The target is a bacterial methyltransferase small domain protein: MTEQFAVWTENDAEQSARWGSTSNAPVPKRIVVADDTMKADDAYRLACEGTALLWRGDFQNARQLSKAVASRIDRKPRRASEDPAKAFHLHRQTQGRRAQILGMLLIPLDADLSIPLRRAPDAQVALTEAFGITGEPSVRSLRDILGAIGAHEWHRKGVFIEALDARVHPAFGVFSPVRGEYVDLVASAPLPSTESAFDIGTGTGVLAAVLAQRGVKAVTATDQDPGHCNALVATSRGLATAIR

The starting binder is a nanobody: EVQLVESGGGLVQPGGSLTLSCAASGFTVSDYYNAWYRQAPGKKRELVAGIKKDGSTLYMDSVKGRFTISRDNAKNSVYLQMNSLRAEDTAVYYCATTAPGSKRGGGYGGRYLLWGQGTLVTVSS

This is the structural model for those sequences.
């Protein structure tokens, strides 16, 4: 992989730091410095335009800003389709755009992977496990950082998934959802058919496992990392899925 | 001229103990983050333990409860006490620090990791 660097202007001087992305997202071409004075409407507009925000404010305020931006994305009416394959495809497109927009909030990291912001968590262990050793300052999205923290906790302790009635232990470097709202939705939504389904961008395969538990005979799960796709049959109780 | 010199590596049986030392020169260890990393054959270098400027410590899960990092300011040194050693602890161990004055581009302010040459620990029956 070619090394990428984030570049921005701060205090009338050009600055740079190594760019990192778990999803291999390209480095944002436009980066502006932001702090606790940033308004959610402005952050949403800038992120939609592809302008990233390098955060210099309080870490917890960055989290709140990210939630406020997510709320603005989620206010738009969802498109619906009676065709199950088309409905699933449209859902994936919406989630991809959402991830892109939310990925524009960037957090600075020191060479030891500490977060040099007020009220930042003590996440050096989790970030080192997820990102490896850089030895130099870097920039990553808040989403990557929160995902790494969540994955560390899930790997150590496992996460009980009510929809599966089971504890799941995701592998290192593979993120799974911390909050189960879309897991709960998949567990309870009407199924137009139990013959087949697609789980695009599956990660740890939790949604595929939920669909299999509901009687879907074949779940095709995809991820940009082929290693994730090879581990699609995982149940707490011997539940099996057919991978196509 | 910042230097880190590790010592104390060697051959030890499973369940044994070993103390690694890192003598620092050119800076004061209590002013910076200090850490131990390790690299097993064919594997990537990984963090083992760290000690922050304020004296607080962190440990990777694989060594927590077995290893202890400490600092002796009078000797300007950092130590790694390794207990209950296992075969998977076999690696070259490196001392590292984040010290000022090493820069790479753009005025970000010089907080890079600097490394010693390493000391070999072999855990074998």
């Amino acid at each position: 992989m070619t090394e990428q660097f984030a570049v921005w202007t701060e205090n009338d001087a050009e600055q740079s730091a190594r760019w990192g992305s778990t999803s291999n997202a390209p480095v944002p071409k436009r980066i502006v410095v932001a702090d606790d004075t940033m308004k959610a409407d402005d952050a949403y507009r800038l992120a939609c335009e592809g302008t990233a925000l390098l955060w210099r404010g309080d870490f917890q305020n960055a989290r709140q800003l990210s939630k406020a931006v997510a709320s603005r994305i989620d206010r738009k009416p969802r498109r619906a389709s009676e065709d199950p394959a088309k409905a699933f495809h449209l859902h994936r497109q919406t989630q991809g755009r959402r991830a892109q927009i939310l990925g524009m909030l960037l957090i600075p990291l020191d060479a030891d992977l500490s977060i040099p912001l007020r009220r930042a968590p003590d996440a050096q262990v989790a970030l080192t496990e997820a990102f490896g050793i850089t030895g130099e300052p870097s920039v990553r999205s808040l989403r990557d950082i929160l995902g790494a923290i969540g994955a560390h906790e899930w790997h150590r302790k496992g996460v009980f998934i009510e929809a599966l009635d089971a504890r799941v232990h995701p592998a290192f470097g593979v993120f799974s959802p911390v909050r189960g709202e879309y897991v709960d939705l998949v567990a309870s939504a009407p199924l137009p058919s139990t013959e087949s389904a697609f789980d695009i961008g599956t990660g740890t395969g939790v949604l595929a496992a939920v669909l299999a538990q509901r009687g879907v005979k074949a779940v095709t799960a995809t991820d940009q990392d082929p290693g994730h796709c090879n581990a699609l049959v995982a149940t707490s109780r011997g539940l099996a899925t057919a991978i196509r | 001229e910042v230097q880190l010199v590790e010592s104390g590596g060697g051959l030890v049986q499973p369940g044994g103990s070993l103390t690694l030392s890192c003598a620092a020169s050119g800076f004061t260890v209590s002013d910076y983050y200090n850490a131990w990393y390790r690299q097993a054959p064919g594997k990537k270098r990984e963090l083992v333990a760290g000690i922050k400027k304020d004296g607080s410590t962190l440990y990777m899960d694989s060594v927590k409860g077995r290893f202890t990092i400490s600092r002796d300011n009078a000797k300007n040194s950092v130590y790694l006490q390794m207990n209950s050693l296992r075969a998977e602890d076999t690696a070259v161990y490196y001392c590292a620090t984040t010290a000022p004055g090493s820069k790479r581009g753009g005025g970000y302010g010089g907080r890079y990791l600097l490394w010693g040459q390493g000391t070999l620990v072999t855990v074998s029956s």

Residues are numbered sequentially along each chain, not by an antibody scheme. The nanobody's CDR3 loop meets two target loop segments, Asp110 to Asp112 and Gly135 to Pro137, while its CDR2 and framework lie against the target's Asp122, Ile133 and the helix bearing Gln124. All structures and binding changes here are computed, not measured, and reflect how a structure prediction model rates each mutant's interface. Each mutant is compared with its parent, the best design so far.

What happens with arginine in place of Gly106 and asparagine in place of Arg111, both in CDR3? The predicted effect is neutral, and the parent stays. Position 106 loses its light touch on the target's Ser16. Position 111 trades a salt bridge with the target's Asp110 for a backbone hydrogen bond to neighbouring Ala111, which may compensate.

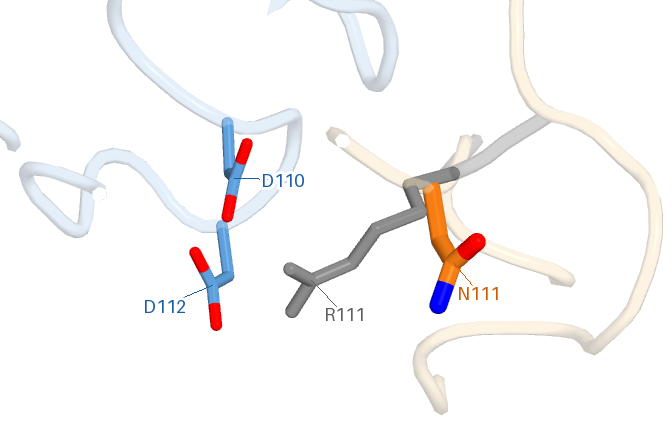
Asparagine in place of Arg111 near Asp110 and Asp112, with the old side chain gray, the new one orange and these target residues blue. Here and below, any dashes link polar atoms that lie close in one sampled model; the text follows the consensus of the predictions, so the two can differ.

What about asparagine in place of Lys52 in CDR2, with alanine in place of Arg111? The predicted effect is negative. The original residues form salt bridges with the target's Asp122 and Asp110, respectively, and the mutant cannot be placed reliably. Removing both positive charges may be too much for this acidic surface.

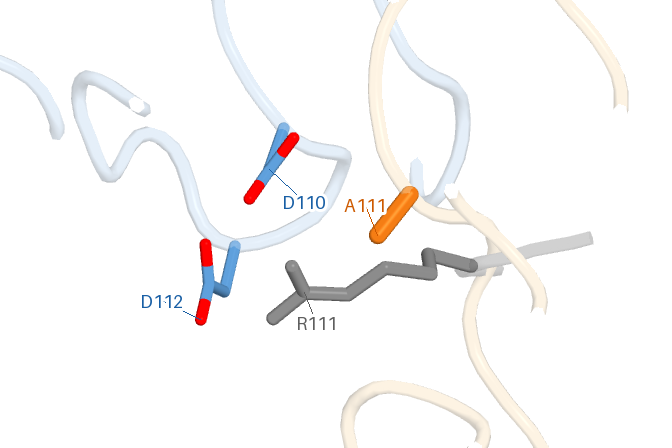
Alanine in place of Arg111, near the target's Asp110 and Asp112.

How does CDR3 take serine in place of Lys103, proline in place of Arg104 and phenylalanine in place of Tyr108? The predicted effect is negative, and the pose is uncertain. In the parent, only Tyr108 of the three reaches the target, grazing its Gln15, Arg56 and Asp110, so contacts explain little.

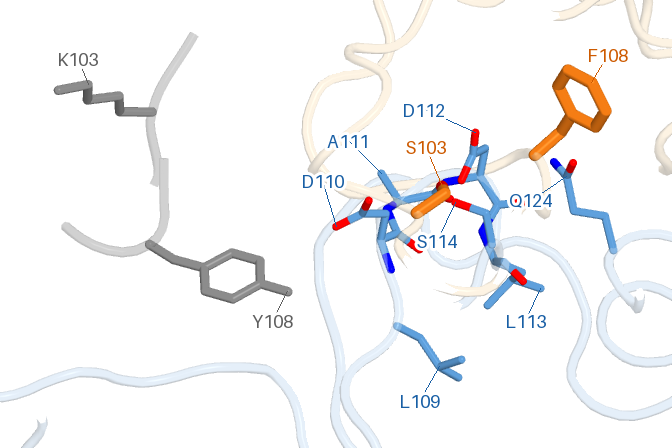
Phenylalanine in place of Tyr108 and serine in place of Lys103, overlaid on the parent's pose near target residues Leu109 to Ser114.

And leucine in place of Ala99, glycine in place of Lys103 and lysine in place of Tyr108? The predicted effect is strongly positive, and this mutant becomes the parent. Where tyrosine only grazed, Lys108 rests against the target's Gln15 and makes a backbone hydrogen bond to its Arg56. The binder's Thr98 gains a hydrogen bond to target Asp112, and its Asp61 escapes the like charge of target Glu129, though its Leu58 leaves target Val125. Positions 99 and 103 make no lasting contact but may reshape CDR3, so no single substitution earns the credit.

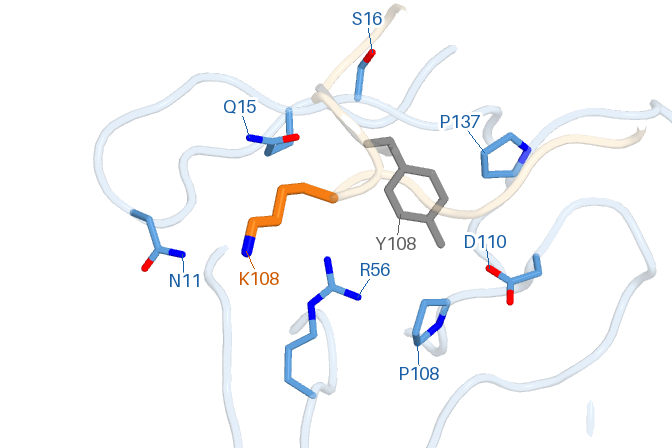
Lysine in place of Tyr108, near the target's Gln15, Arg56 and Asp110.

What follows from phenylalanine in place of Leu58 in CDR2 and leucine in place of Tyr112 in CDR3? A strongly negative predicted effect, with no dependable pose. In the parent, Leu58 lies against the target's Gln124, and Tyr112 against the target's Glu136 and Pro137. Aromatic rings stack well on proline, so losing this one may hurt, as may added bulk at 58.

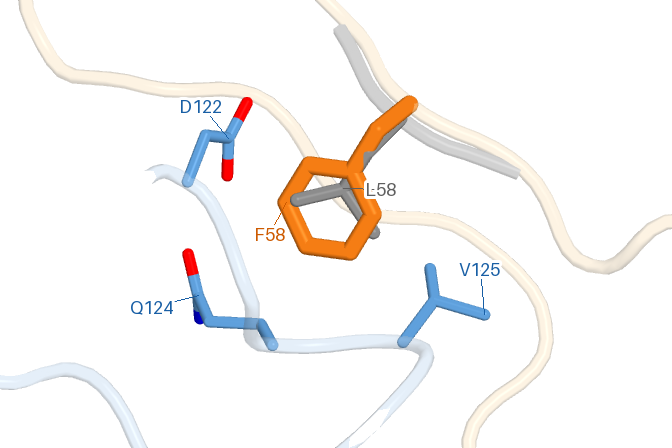
Phenylalanine in place of Leu58, overlaid on the parent's pose near the target's Asp122, Gln124 and Val125.

What if proline stands in place of Tyr33 in CDR1, with arginine in place of Gly105 and alanine in place of Gly110 in CDR3? The predicted effect is neutral, so none is kept. Pro33 gives up tyrosine's contacts with the target's Asp112 and Gln124. Where the glycines made only glancing contact, Arg105 meets target Phe5 and pairs with target Glu136, and Ala110 sits on target Pro137. Gains and losses plausibly cancel.

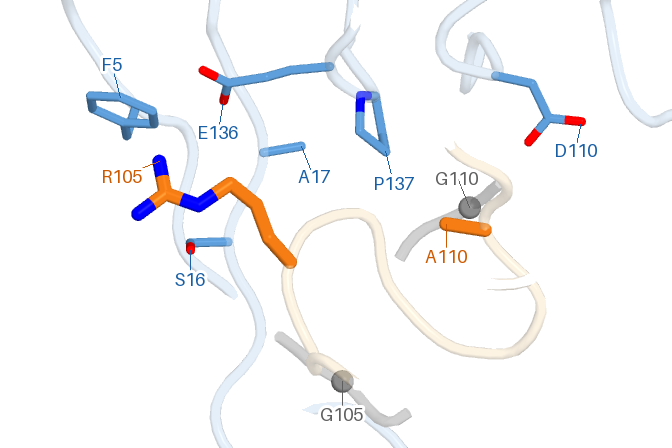
Arginine in place of Gly105 and alanine in place of Gly110 near the target's Phe5, Glu136 and Pro137, with the parent overlaid on the new pose.

How do asparagine in place of Leu58 and leucine in place of Thr98 fare? Their predicted effect is positive, and both pass into the new parent. Asn58 hydrogen-bonds to the target's Gln124, matching amide with amide where leucine only packed. In CDR3, Leu98 sacrifices threonine's hydrogen bond to target Asp112 but spreads across target Asp110, Ala111 and Asp112. The binder's Arg111, Leu113 and Trp115 also gain contacts, suggesting a better seated loop.

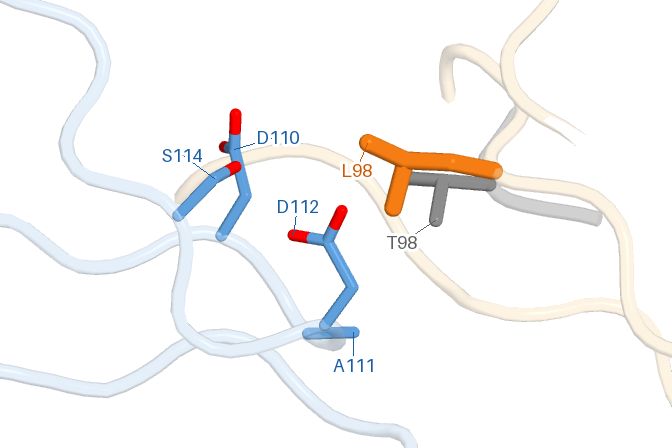
Leucine in place of Thr98, near the target's Asp110, Ala111 and Asp112.

What comes of phenylalanine in place of Leu98, lysine in place of Arg104 and tryptophan in place of Tyr112? The predicted effect is strongly negative, and no convincing complex emerges. Arg104 only skims the target's Glu14 and Gln15, whereas Leu98 and Tyr112 fit against the two target loops, where larger side chains may lack room.

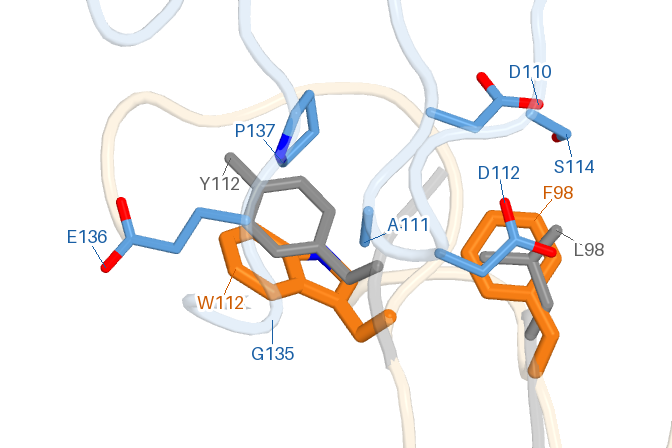
Tryptophan in place of Tyr112 and phenylalanine in place of Leu98, near the target's Asp112, Glu136 and Pro137.

Does anything change with methionine in place of Gly106, phenylalanine in place of Tyr112 and valine in place of Leu113? The predicted effect is strongly negative, leaving the pose unresolved. Gly106 has no regular partner, but the binder's Leu113 spans the target's Ala111, Asp112, Ile133 and Gly135, bonding backbone to backbone with the last. Shorter, beta-branched valine may not bridge these loops, and the lost hydroxyl at 112 could also matter.

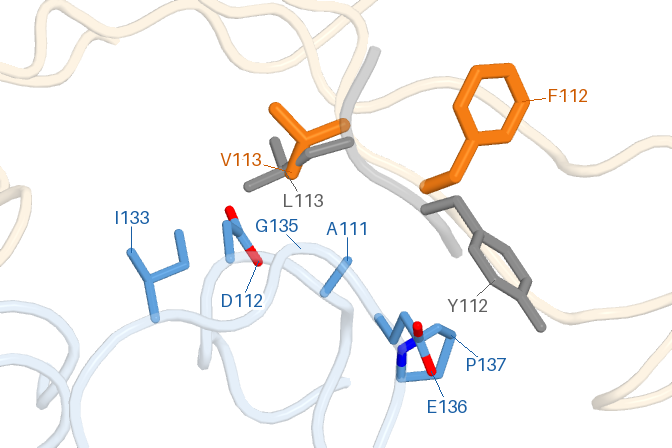
Valine in place of Leu113 and phenylalanine in place of Tyr112, near the target's Ala111, Ile133, Gly135 and Pro137.

What about glutamine in place of Lys108 and threonine in place of Gly109? Here the predicted effect is negative. Thr109 settles against the target's Trp8 and Ala17, which glycine only brushed. Gln108 keeps a backbone hydrogen bond to target Gln15 but loses the one to target Arg56, along with lysine's packing against target Glu10 and Gln15. A positive charge may suit that glutamate better.

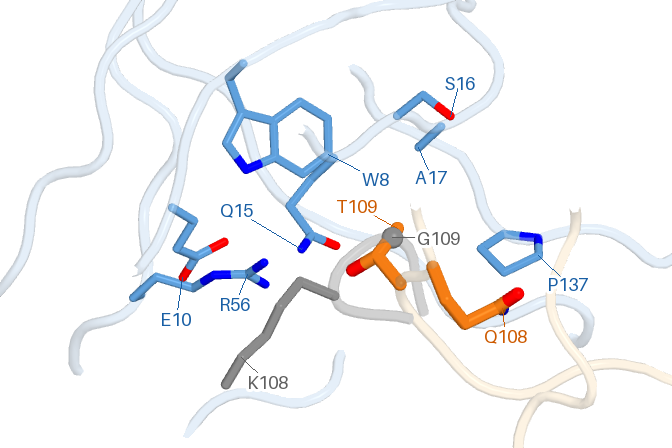
Threonine in place of Gly109 and glutamine in place of Lys108, near the target's Trp8, Glu10, Gln15 and Arg56.

How does the binder respond to glycine in place of Arg104 and leucine in place of Tyr112? With a strongly negative predicted effect. It shifts on the target, so that Leu112 meets target His155 instead of Glu136 and Pro137, and Gly104 grazes target Val174. Both mutants with Leu112 fare badly, suggesting that tyrosine helps fix the pose.

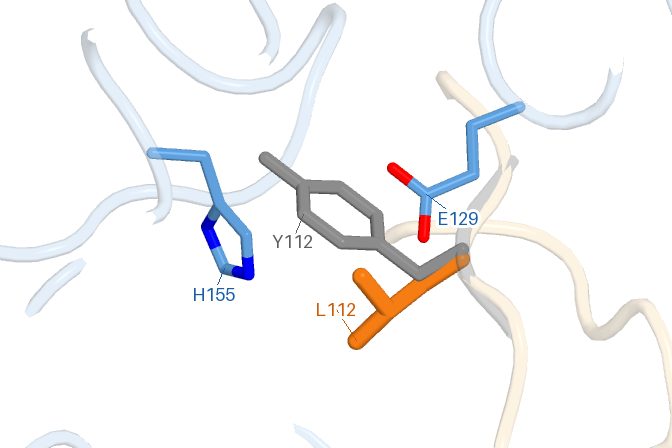
Leucine in place of Tyr112 near the target's Glu129 and His155, with the parent overlaid on the new pose.

And asparagine in place of Arg104, tyrosine in place of Arg111 and valine in place of Leu113? The predicted effect is strongly negative, with no trustworthy placement. In this parent, Arg111 holds the target's Asp110 through packing, a hydrogen bond and a salt bridge. Tyrosine cannot supply the charge, though Val113, shared with another poor mutant, is also suspect.

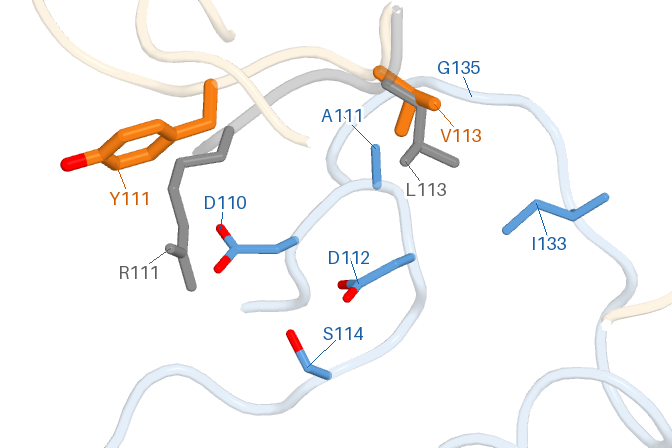
Tyrosine in place of Arg111 and valine in place of Leu113, overlaid on the parent's pose near the target's Asp110, Ala111 and Gly135.

What results from aspartate in place of Leu99, serine in place of Arg104 and alanine in place of Gly110? A strongly negative predicted effect and an uncertain pose. The original residues touch the target lightly at most, so contacts offer no explanation. Since Ala110 appears in a neutral mutant, a shift toward negative charge beside an acidic site is a likelier cause.

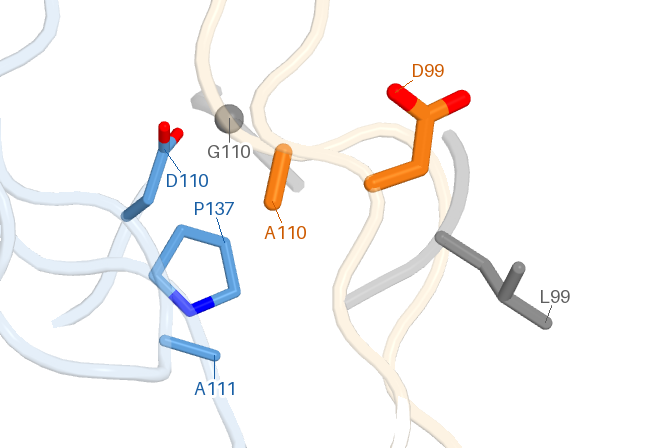
Alanine in place of Gly110 and aspartate in place of Leu99, overlaid on the parent's pose near the target's Asp110, Ala111 and Pro137.

What does histidine do in place of both Tyr33 and Arg104? The predicted effect is neutral, and the parent stands. His33 loses the hydrogen bond to target Gln124 and only brushes target Asp112 and Ser114, while His104 finds no stable partner. New contacts from the binder's Leu47 and Asn58 may make up the difference.

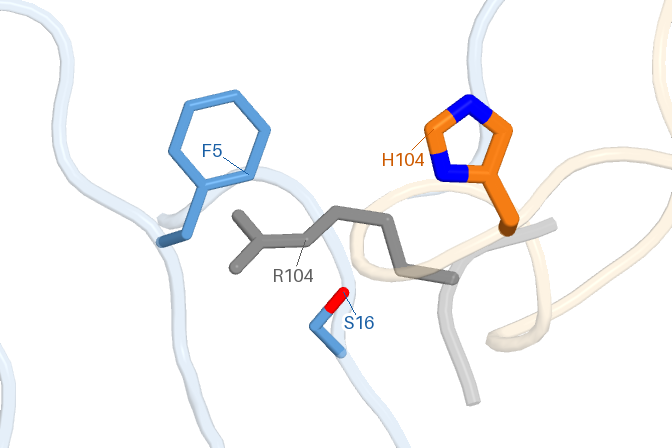
Histidine in place of Arg104, with the target's Phe5 and Ser16.

How about tryptophan in place of Tyr33 and tyrosine in place of Leu98? Their predicted effect is strongly negative, and the binder finds no clear position. Both original residues press against the target's Asp112, so enlarging them may crowd it. That would fit the earlier result with phenylalanine at 98.

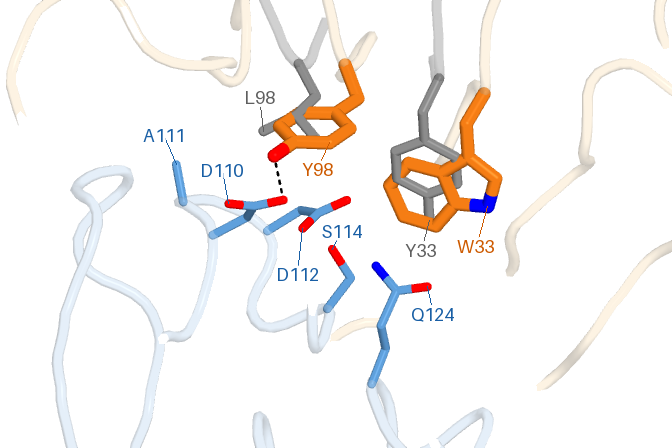
Tyrosine in place of Leu98 and tryptophan in place of Tyr33, near the target's Asp110, Asp112 and Gln124.

What happens with proline in place of Gly110 and lysine in place of Tyr112? The predicted effect is strongly negative. Both new residues contact the target's Pro137, but Lys112 loses adjacent Glu136 despite its complementary charge. The binder's Gly105 and Lys108 also lose their backbone hydrogen bonds to target Gln15, suggesting a distorted loop.

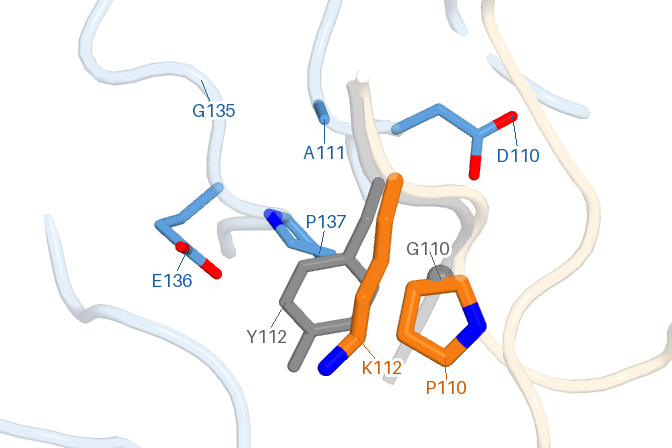
Lysine in place of Tyr112 and proline in place of Gly110, near the target's Glu136 and Pro137.

And asparagine in place of Leu98, with valine in place of Gly110? This pair's predicted effect is strongly negative. Asn98 hydrogen-bonds to the target's Asp112 but no longer covers its Asp110 and Ala111. Val110 leans on target Pro137, while Gly105 loses its bond to target Gln15 and Lys108 leaves target Glu10. As with proline, the loop may resist a more constrained residue at 110.

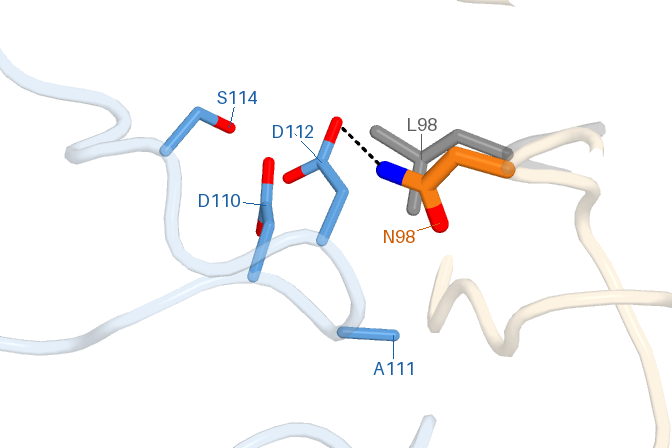
Asparagine in place of Leu98, near the target's Asp110, Ala111 and Asp112.

The best design overall carries Asn58, Leu98, Leu99, Gly103 and Lys108, and its confidently modelled interface is predicted to be far better than the starting one: EVQLVESGGGLVQPGGSLTLSCAASGFTVSDYYNAWYRQAPGKKRELVAGIKKDGSTNYMDSVKGRFTISRDNAKNSVYLQMNSLRAEDTAVYYCATLLPGSGRGGGKGGRYLLWGQGTLVTVSS

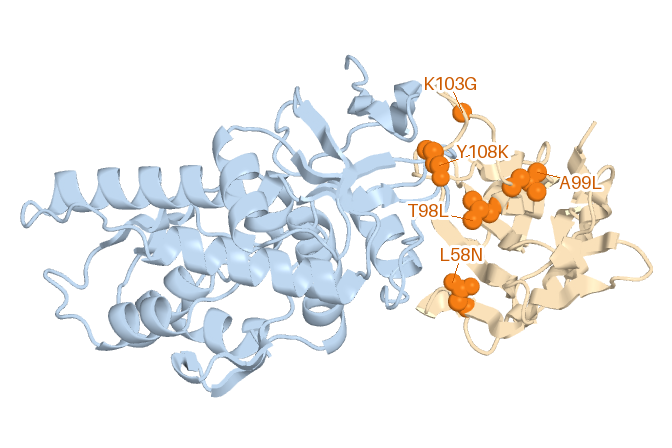
The whole final complex, with the target pale blue, the binder pale orange and side chains that differ from the start as orange spheres.

The predictions favor a CDR3 that grips both target loops, with leucine at binder positions 98 and 113 and tyrosine at 112 against the target's Glu136 and Pro137. They also favor lysine at 108 near the target's Glu10 and Gln15, and a small polar side chain at 58 facing its Gln124. Arginine at 111 suits target Asp110, although asparagine is tolerated in the starting design, and binder positions 33 and 104 allow some variety. Because every mutant combines substitutions, these preferences are inferences. On the same evidence, the predictions argue against aromatic rings at 98, replacing Tyr112, shortening Leu113, proline or valine at 110, and added negative charge in CDR3.